# Substitutions in a minibinder against a cyanobacterial transposase

The target was a transposase from Cyanobacteriota, possibly a single domain of the full protein. Its modelled site spanned helices and loops bearing arginine, aromatic, threonine and aspartate side chains.

Target sequence: MRLSELDPLIPLNDLREELLKLPKGYLFYEEELVNFLSRRRWPESDRRIDRTTFWRWRNDNGIERQKVFSRLDLLKLCRICDHYRVDGTRNEYLSIMKQKKELALNR

Starting minibinder, 92 residues: SKDAEEAVSLSSQLIKKYPKHKKELSKAYKLFKRVADSGADDDPSYKKMNEGMEIVYSVIKKVAPSLNVTLGVFDSMSLNDQMELIKEVLNQ

Here is the predicted structure of the unmutated complex.
């Protein structure tokens, strides 16, 4: 499956189901992933996520610098992408991630 | 990089226009200058660019509050959009 063939606005739950059809350990190159995220962020323009923005999205999701990305990495990046598409703030996103981490630790 | 060189130029112009904020803006200028001089395309360079832009935002909030841009909105902007906002501040 190629990300360029998917509707960039595919709902996250449907995207998760499509990704489950891939072989275990399937990886995406950065270029393909950034192209998909850019189309998802600004569906009505040719705007592209710049390198500083992509770094921030990776950093805020704990994703290291890497040449290839997992299905989970893609889903996390889509989540932050969707958050910003609906005018969410970075502080709100980071608060959600901190709350999820604290909940997991406090079980 | 081209973006780092533009950020150097814009921060230098902000220092000239708002000398009251020279101390803060000089911190941002130095970060951008280090990225521009190194030419590196790595995570430390992206981190410096982000930190410099957030310093610039703290000054924009003080000198151009009428633009009504929150930190959350600013952080959601691309680097290019952030630099266009700086140009708007310089032209007010």
């Amino acid at each position: 499956m190629r990300l360029s063939e998917l509707d960039p606005l595919i709902p996250l739950n449907d995207l998760r189901e499509e990704l489950l059809k891939l072989p275990k350990g399937y990886l995406f190159y950065e270029e393909e992933l950034v192209n998909f995220l850019s189309r998802r962020r600004w569906p009505e323009s040719d705007r592209r996520i710049d390198r500083t923005t992509f770094w921030r999205w990776r950093n805020d999701n704990g994703i290291e610098r890497q040449k290839v990305f997992s299905r989970l990495d893609l889903l996390k990046l889509c989540r932050i992408c969707d958050h910003y598409r609906v005018d969410g703030t970075r502080n709100e996103y980071l608060s959600i991630m901190k709350q999820k981490k604290e909940l997991a630790l406090n079980r | 990089s081209k973006d780092a060189e533009e950020a150097v130029s814009l921060s230098s112009q902000l220092i000239k226009k708002y000398p009251k904020h020279k101390k803060e803006l000089s911190k941002a200028y130095k970060l951008f200058k280090r990225v521009a001089d190194s030419g590196a395309d790595d995570d430390p360079s992206y981190k410096k660019m982000n930190e410099g832009m957030e310093i610039v935002y703290s000054v924009i909030k003080k000198v151009a509050p009428s633009l009504n841009v929150t930190l959350g909105v600013f952080d959601s902007m691309s680097l290019n959009d952030q630099m266009e906002l700086i140009k708007e501040v310089l032209n007010q």

All structures and binding outcomes here came from computation rather than experiment. Each variant was built on the running best and compared with it, beginning with the starting design, which had no reliable placement on the target.

## 1. Asp43Gln

For the Asp43Gln variant, predicted affinity declined. The substitution removed a negative charge from binder helix 3, but neither design docked convincingly, so no contact explained the decline.

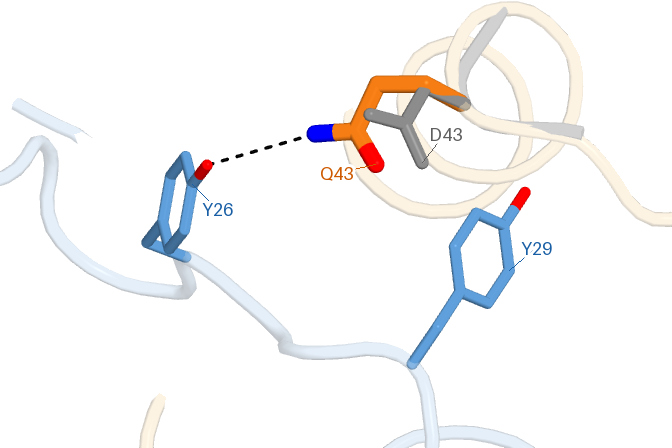
Asp43Gln near target Tyr26 and Tyr29, with the old binder overlaid on the new pose (old side chain gray, new orange, target residues blue). Dashes in these pictures mark polar contacts in a single prediction; the description keeps to bonds found in a majority of the models.

## 2. Asn50Leu + Gly72Ser + Ser76Trp

The computed effect of Asn50Leu + Gly72Ser + Ser76Trp on binding was negative. Binder helices 3 and 4 gained hydrophobic bulk without settling into an interface that could be interpreted.

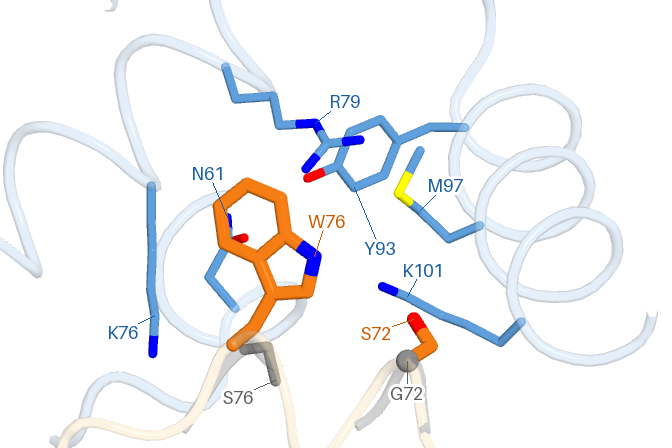
Ser76Trp and Gly72Ser, overlaid near target Asn61, Lys76, Arg79 and Tyr93.

## 3. Gly72His

Gly72His was predicted to disfavor complex formation. It added an imidazole ring to binder helix 4, but the placement stayed too uncertain to show why this hurt.

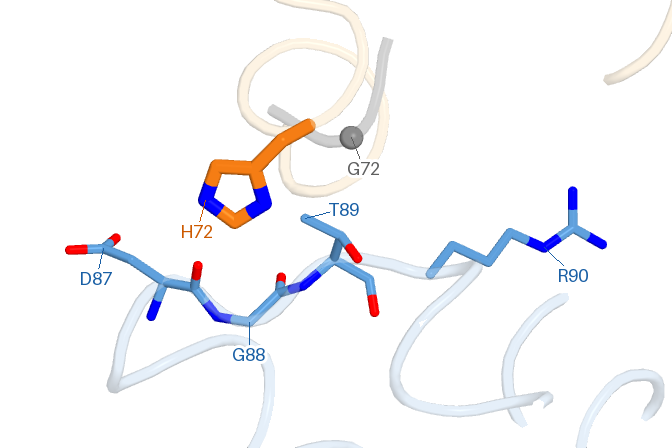
Gly72His with target Asp87, Gly88, Thr89 and Arg90.

## 4. Asp75Tyr + Leu79Arg

Carrying Asp75Tyr + Leu79Arg, the binder was expected to attach less firmly. No dependable contacts emerged, though losing an acid and gaining a base may have suited an arginine-rich target poorly.

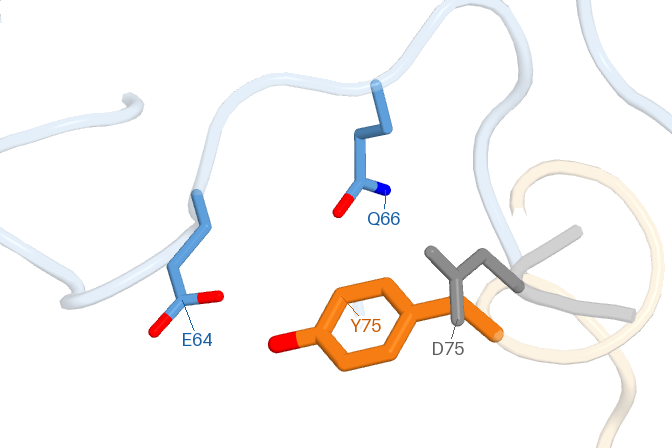
Asp75Tyr, overlaid near target Glu64 and Gln66.

## 5. Lys47Tyr + Leu79Tyr

In the Lys47Tyr + Leu79Tyr variant, modelled recognition of the target was poorer than in the running best. New aromatic rings on binder helices 3 and 5 left the docking unresolved and the cause unknown.

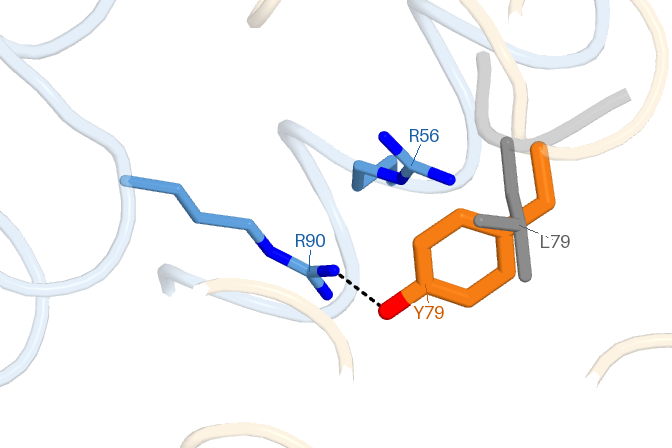
Leu79Tyr, overlaid near target Arg56 and Arg90.

## 6. Asp43Arg

For the Asp43Arg variant, computed affinity declined. Reversing this binder charge, like removing it, gave no trustworthy pose, so a preference for the acid was only an inference.

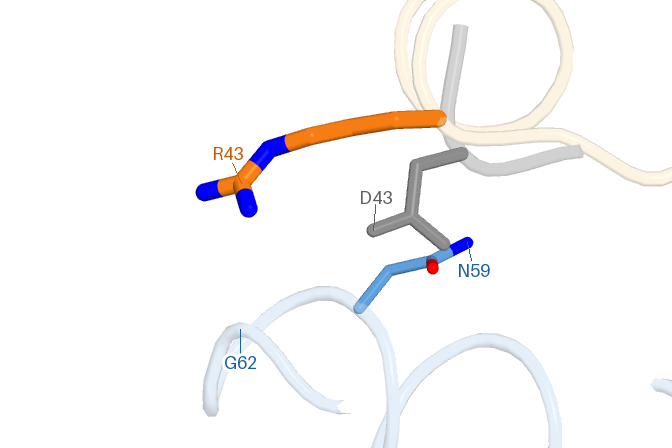
Asp43Arg, overlaid near target Asn59 and Gly62.

## 7. Asp43Ser + Tyr46Lys + Glu54Asn

The predicted effect of Asp43Ser + Tyr46Lys + Glu54Asn on binding was negative. Binder helix 3 lost two acids and an aromatic ring, with no credible interface to show which mattered.

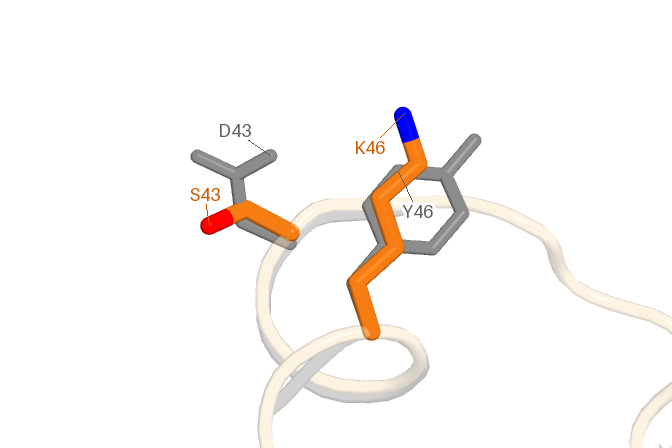
Tyr46Lys and Asp43Ser in overlay, with no target residue near enough to draw.

## 8. Leu79Lys

Leu79Lys likely disfavored complex formation, according to the model. A positive charge replaced a hydrophobic side chain in binder helix 5, and the uncertain docking offered no explanation.

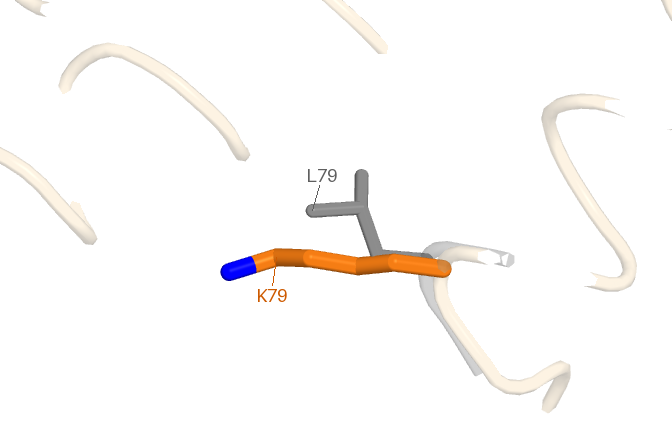
Leu79Lys in overlay, with no target residue within drawing range.

## 9. Lys47Leu

Carrying Lys47Leu, the binder was predicted to attach less firmly. Contacts again could not be assigned, but since helix 3 lost a positive charge, net charge alone seemed unlikely to explain the results so far. The starting design remained the running best.

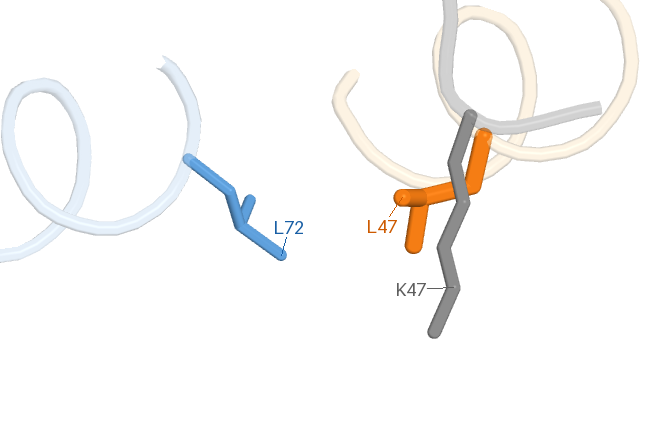
Lys47Leu, overlaid near target Leu72.

## 10. Asp41Glu + Asp75Glu + Leu79Met

In the Asp41Glu + Asp75Glu + Leu79Met variant, predicted recognition was greatly improved over the running best, and a well-defined complex appeared.

Binder Glu41, in a loop, hydrogen-bonded through its backbone to target Arg65. In helix 4, binder Glu75 bonded through its backbone to target Arg56 and also hydrogen-bonded to the backbone of target Arg90. In helix 5, binder Met79 rested against target Thr52 while its backbone bonded to target Asp50 and Thr53.

Glutamate keeps the charge of aspartate but reaches one methylene farther, which may have brought the target backbone within range of binder position 75. No substitution was tested alone, so none could take the credit. All three were carried forward.

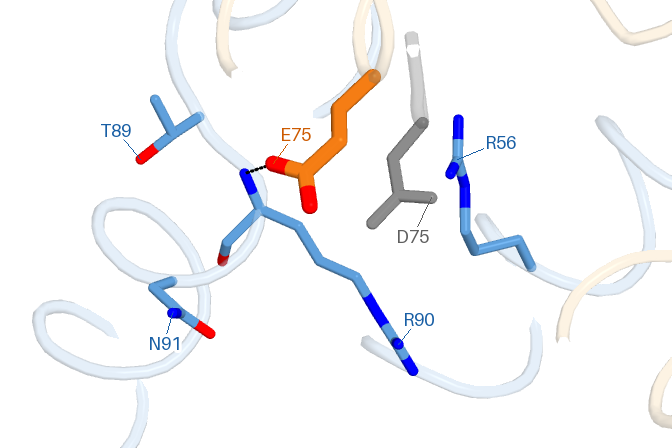
Asp75Glu with target Arg56, Thr89, Arg90 and Asn91.

## 11. Asn50Trp + Gly72Asn

For the Asn50Trp + Gly72Asn variant, predicted affinity declined sharply. In helix 3, binder Asn50 had lain against target Trp55 and hydrogen-bonded to target Arg56. Tryptophan touched both, plus target Thr52, but lost the bond. Binder Gly72 had only grazed the target's Asp87 to Thr89 loop, whereas asparagine pressed against Thr89.

Elsewhere, binder Glu54 and Glu75 lost their links to target Arg90, and binder Ser76 lost its backbone bond to target Arg41. The added bulk plausibly pushed these polar partners apart.

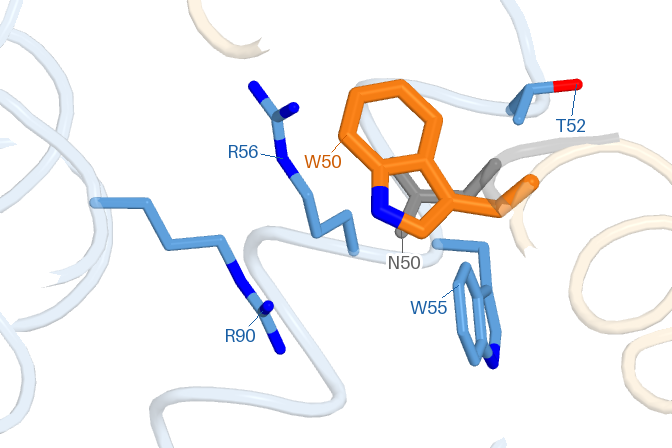
Asn50Trp with target Thr52, Trp55, Arg56 and Arg90.

## 12. Asp43Thr + Glu75Ser + Asp81Glu

The computed effect of Asp43Thr + Glu75Ser + Asp81Glu on binding was strongly negative, and the docking became unreliable. Binder Asp43 had contacted target Trp55 and formed salt bridges with target Arg58 and Arg65, which neutral threonine could not replace. Serine lacked the charge and reach of binder Glu75. Binder Asp81, in helix 5, had paired with target Arg47, and glutamate kept that charge at a different length. Losing acids beside target arginines was the likeliest cause.

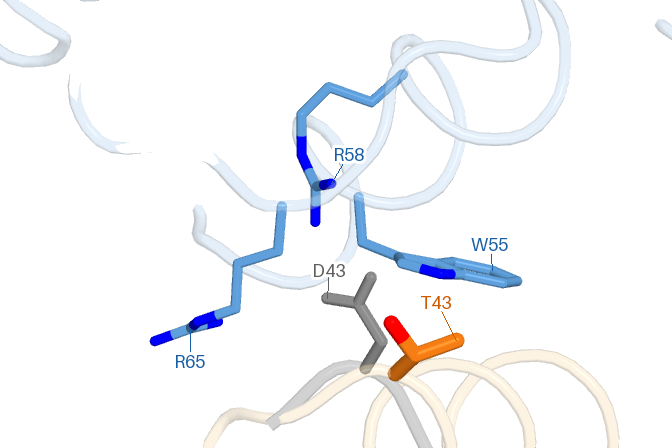
Asp43Thr, overlaid on the earlier pose with target Trp55, Arg58 and Arg65.

## 13. Lys20Glu + Tyr46Phe + Lys47Asn

Lys20Glu + Tyr46Phe + Lys47Asn was predicted to disfavor complex formation heavily. Binder loop position 20 made no lasting target contact in either form. Binder Phe46 lay against target Arg51, Thr52 and Trp55 as tyrosine had, and binder Asn47 kept lysine's contact with Trp55. The contacts therefore did not explain the drop, although the missing hydroxyl or the shorter side chain at binder position 47 might have mattered.

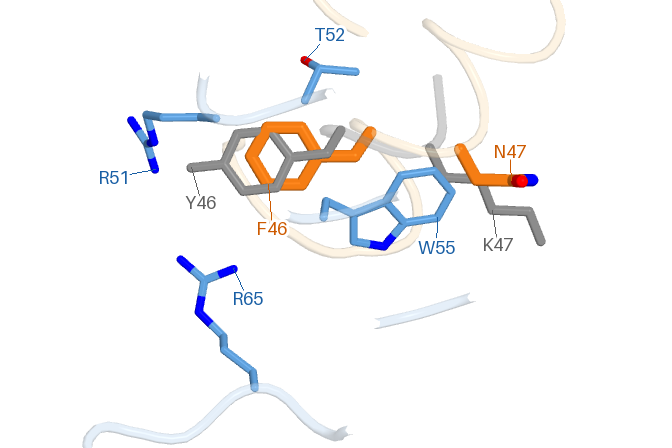
Tyr46Phe and Lys47Asn with target Arg51, Thr52, Trp55 and Arg65.

## 14. Tyr46Phe + Met49Glu

Carrying Tyr46Phe + Met49Glu, the binder was expected to attach far less firmly. The ring again kept its neighbors, while binder position 49, also in helix 3, traded packing against target Thr52 for a hydrogen bond to it. Binder Ser76 lost its bonds to the backbone of target Tyr84 and Gly88, and binder Ser78 came away from target Trp42.

Partly burying a carboxylate may have cost more than the new bond repaid. However, Tyr46Phe was shared with variant 13, so the hydroxyl also remained a suspect.

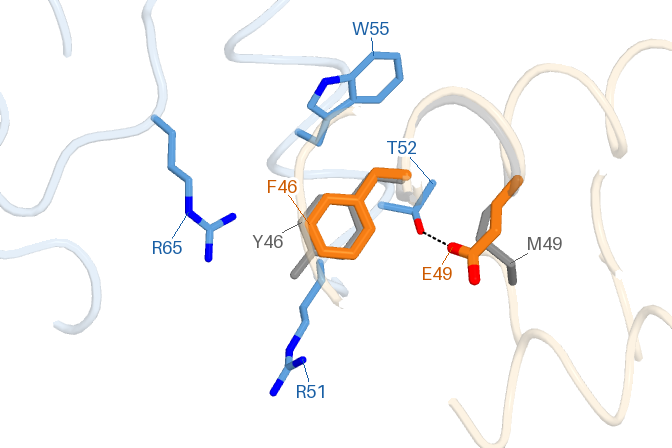
Tyr46Phe and Met49Glu with target Arg51, Thr52, Trp55 and Arg65.

## 15. Glu41Met + Tyr46Trp + Glu75Ile

In the Glu41Met + Tyr46Trp + Glu75Ile variant, modelled recognition was much poorer than in the running best, with no settled pose. Hydrophobic residues replaced the binder glutamates near target Arg65, Arg56 and Arg90, possibly weakening electrostatic attraction. The larger indole may also have fitted badly where tyrosine had met target Arg51, Thr52 and Trp55.

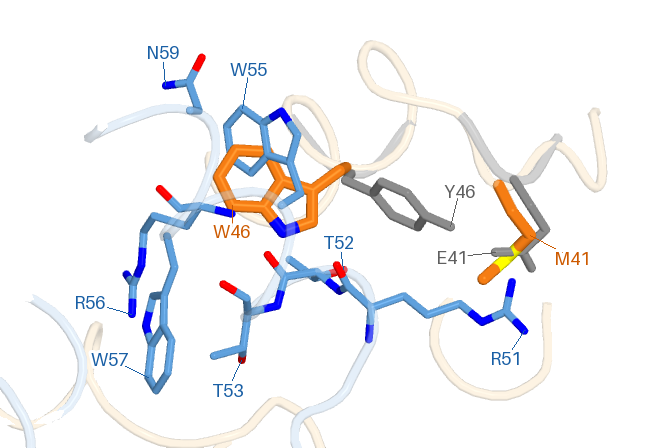
Tyr46Trp and Glu41Met, overlaid on the earlier pose near target Arg51, Thr52, Trp55 and Arg56.

## 16. Glu41Arg + Tyr46Gln

For the Glu41Arg + Tyr46Gln variant, computed affinity declined steeply, and the binder lost its defined placement. Binder Glu41 had bonded to target Arg65 through its backbone, which arginine could do in principle, but like charges may have repelled. Glutamine also removed the aromatic surface facing target Trp55. Either change could have been responsible.

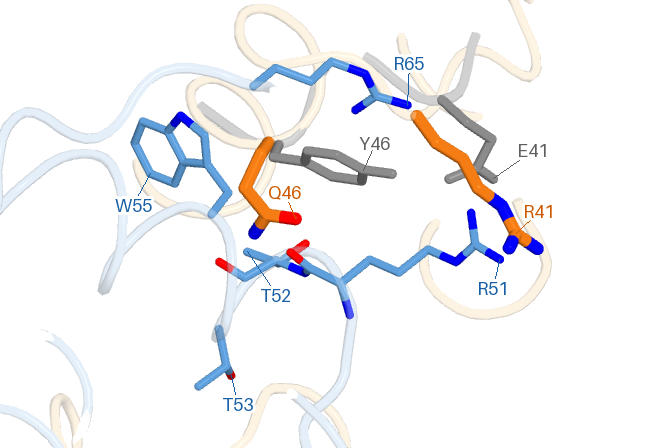
Tyr46Gln and Glu41Arg, overlaid on the earlier pose near target Arg51, Thr52, Trp55 and Arg65.

## 17. Asn50Thr

The predicted effect of Asn50Thr on binding was positive. Binder Thr50 kept the contact with target Trp55 and nestled against target Arg56 instead of hydrogen-bonding to it. Binder Ser78 gained a hydrogen bond to target Arg47, while binder Glu54 lost its salt bridge to target Arg90.

Variant 11 had lost that same hydrogen bond and salt bridge, so neither appeared essential. Size offered a better explanation, with compact threonine perhaps fitting where tryptophan crowded the interface. This variant became the running best.

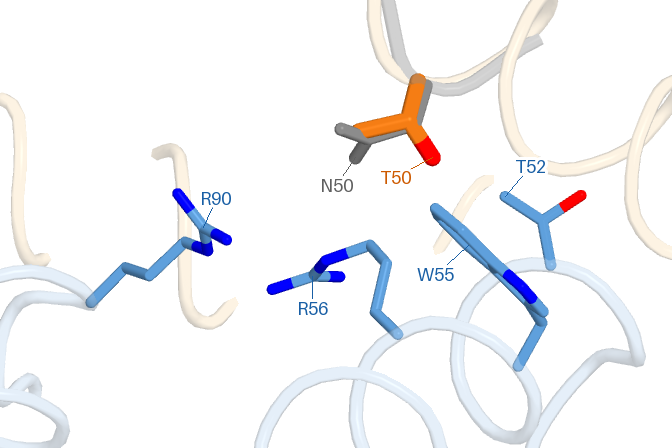
Asn50Thr with target Thr52, Trp55, Arg56 and Arg90.

## 18. Ser78Thr + Met79Leu

Ser78Thr + Met79Leu likely favored complex formation, according to the model. In the loop before helix 5, binder Thr78 stayed against target Trp42 but gave up the bond to target Arg47. Binder Leu79 kept the backbone bond to target Asp50 without methionine's packing against target Thr52. The backbone of binder Met77 gained a bond to target Arg56, and binder Asp43 ceased packing against target Arg65.

The pair may have seated the loop backbone better. The return to the original leucine also indicated that methionine was unnecessary in this setting. Both substitutions were kept.

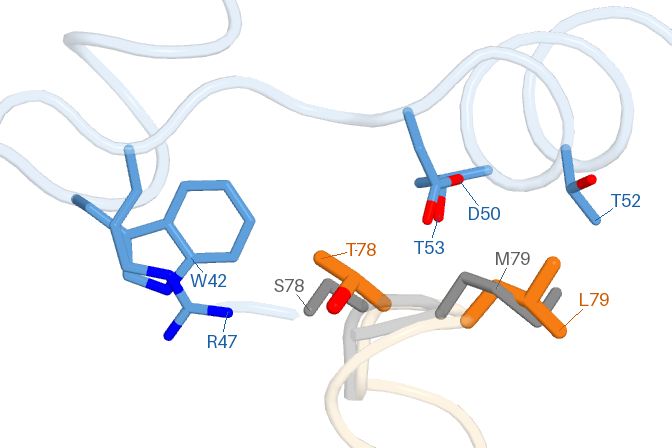
Ser78Thr and Met79Leu with target Trp42, Arg47, Asp50, Thr52 and Thr53.

## 19. Glu75Lys + Asn80Ser

Carrying Glu75Lys + Asn80Ser, the binder was predicted to attach much less firmly, and it no longer docked reliably. Binder Asn80, in helix 5, had only brushed target Asp50, whereas binder Glu75 had bonded to target Arg56 and Arg90. Charge reversal beside those arginines was the more plausible cause, though it was not isolated.

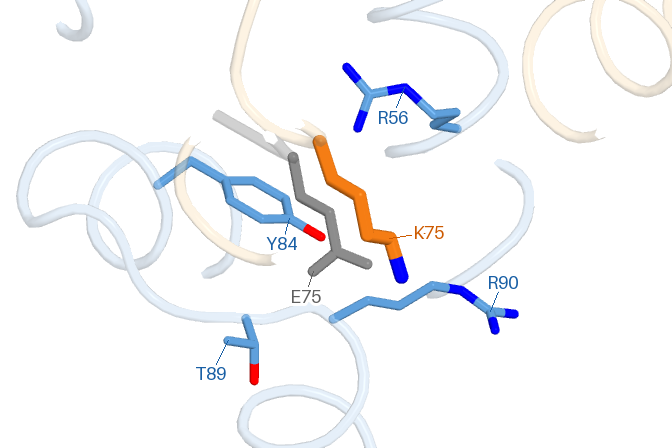
Glu75Lys, overlaid on the earlier pose with target Arg56, Tyr84, Thr89 and Arg90.

## The resulting design

Variant 18 was the best overall, with predicted binding far better than the start. Its net changes were Asp41Glu + Asn50Thr + Asp75Glu + Ser78Thr.

Final sequence: SKDAEEAVSLSSQLIKKYPKHKKELSKAYKLFKRVADSGAEDDPSYKKMTEGMEIVYSVIKKVAPSLNVTLGVFESMTLNDQMELIKEVLNQ

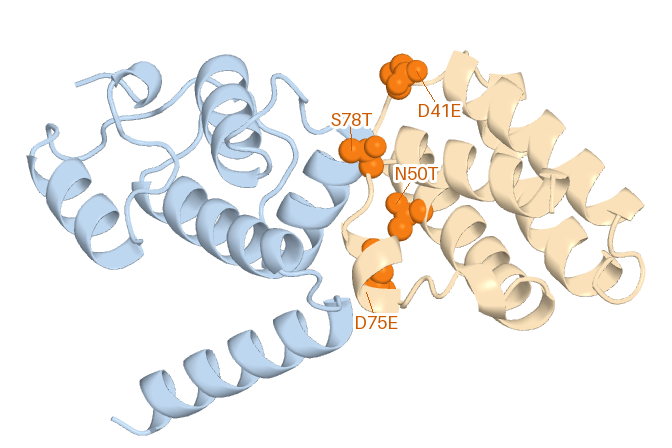
The final complex, with the target pale blue, the binder pale orange and side chains that differ from the start as orange spheres.

## What the target wanted from a binder

The predictions favored acids facing the target's arginines, together with close packing around target Trp55. On binder helix 3, Asp43 paired with target Arg58 and Arg65, while binder Tyr46, Lys47 and Thr50 gathered against that tryptophan. Compact threonine at binder position 50 was the only gain traced to a single substitution. Every variant replacing binder Tyr46 fared worse, although each carried other changes.

Farther along, the models favored glutamate at binder position 75, beside target Arg56 and Arg90. The small, polar binder Ser76 bonded to target Arg41 and Tyr84, and the aliphatic binder Leu71 and Val73 met target Thr89 and Asp87, respectively. Binder Thr78 lay against target Trp42, and binder Asp81 paired with target Arg47. Binder Met77 and Leu79 contributed backbone hydrogen bonds, suggesting that local shape mattered there.

The predictions argued against removing or reversing the acids at binder positions 41, 43 and 75, replacing Tyr46 or Lys47, adding bulk at 50 and 72, or introducing charge at 49 or 79. Much of that evidence came from combined substitutions or uncertain poses, so the individual preferences remained inferences.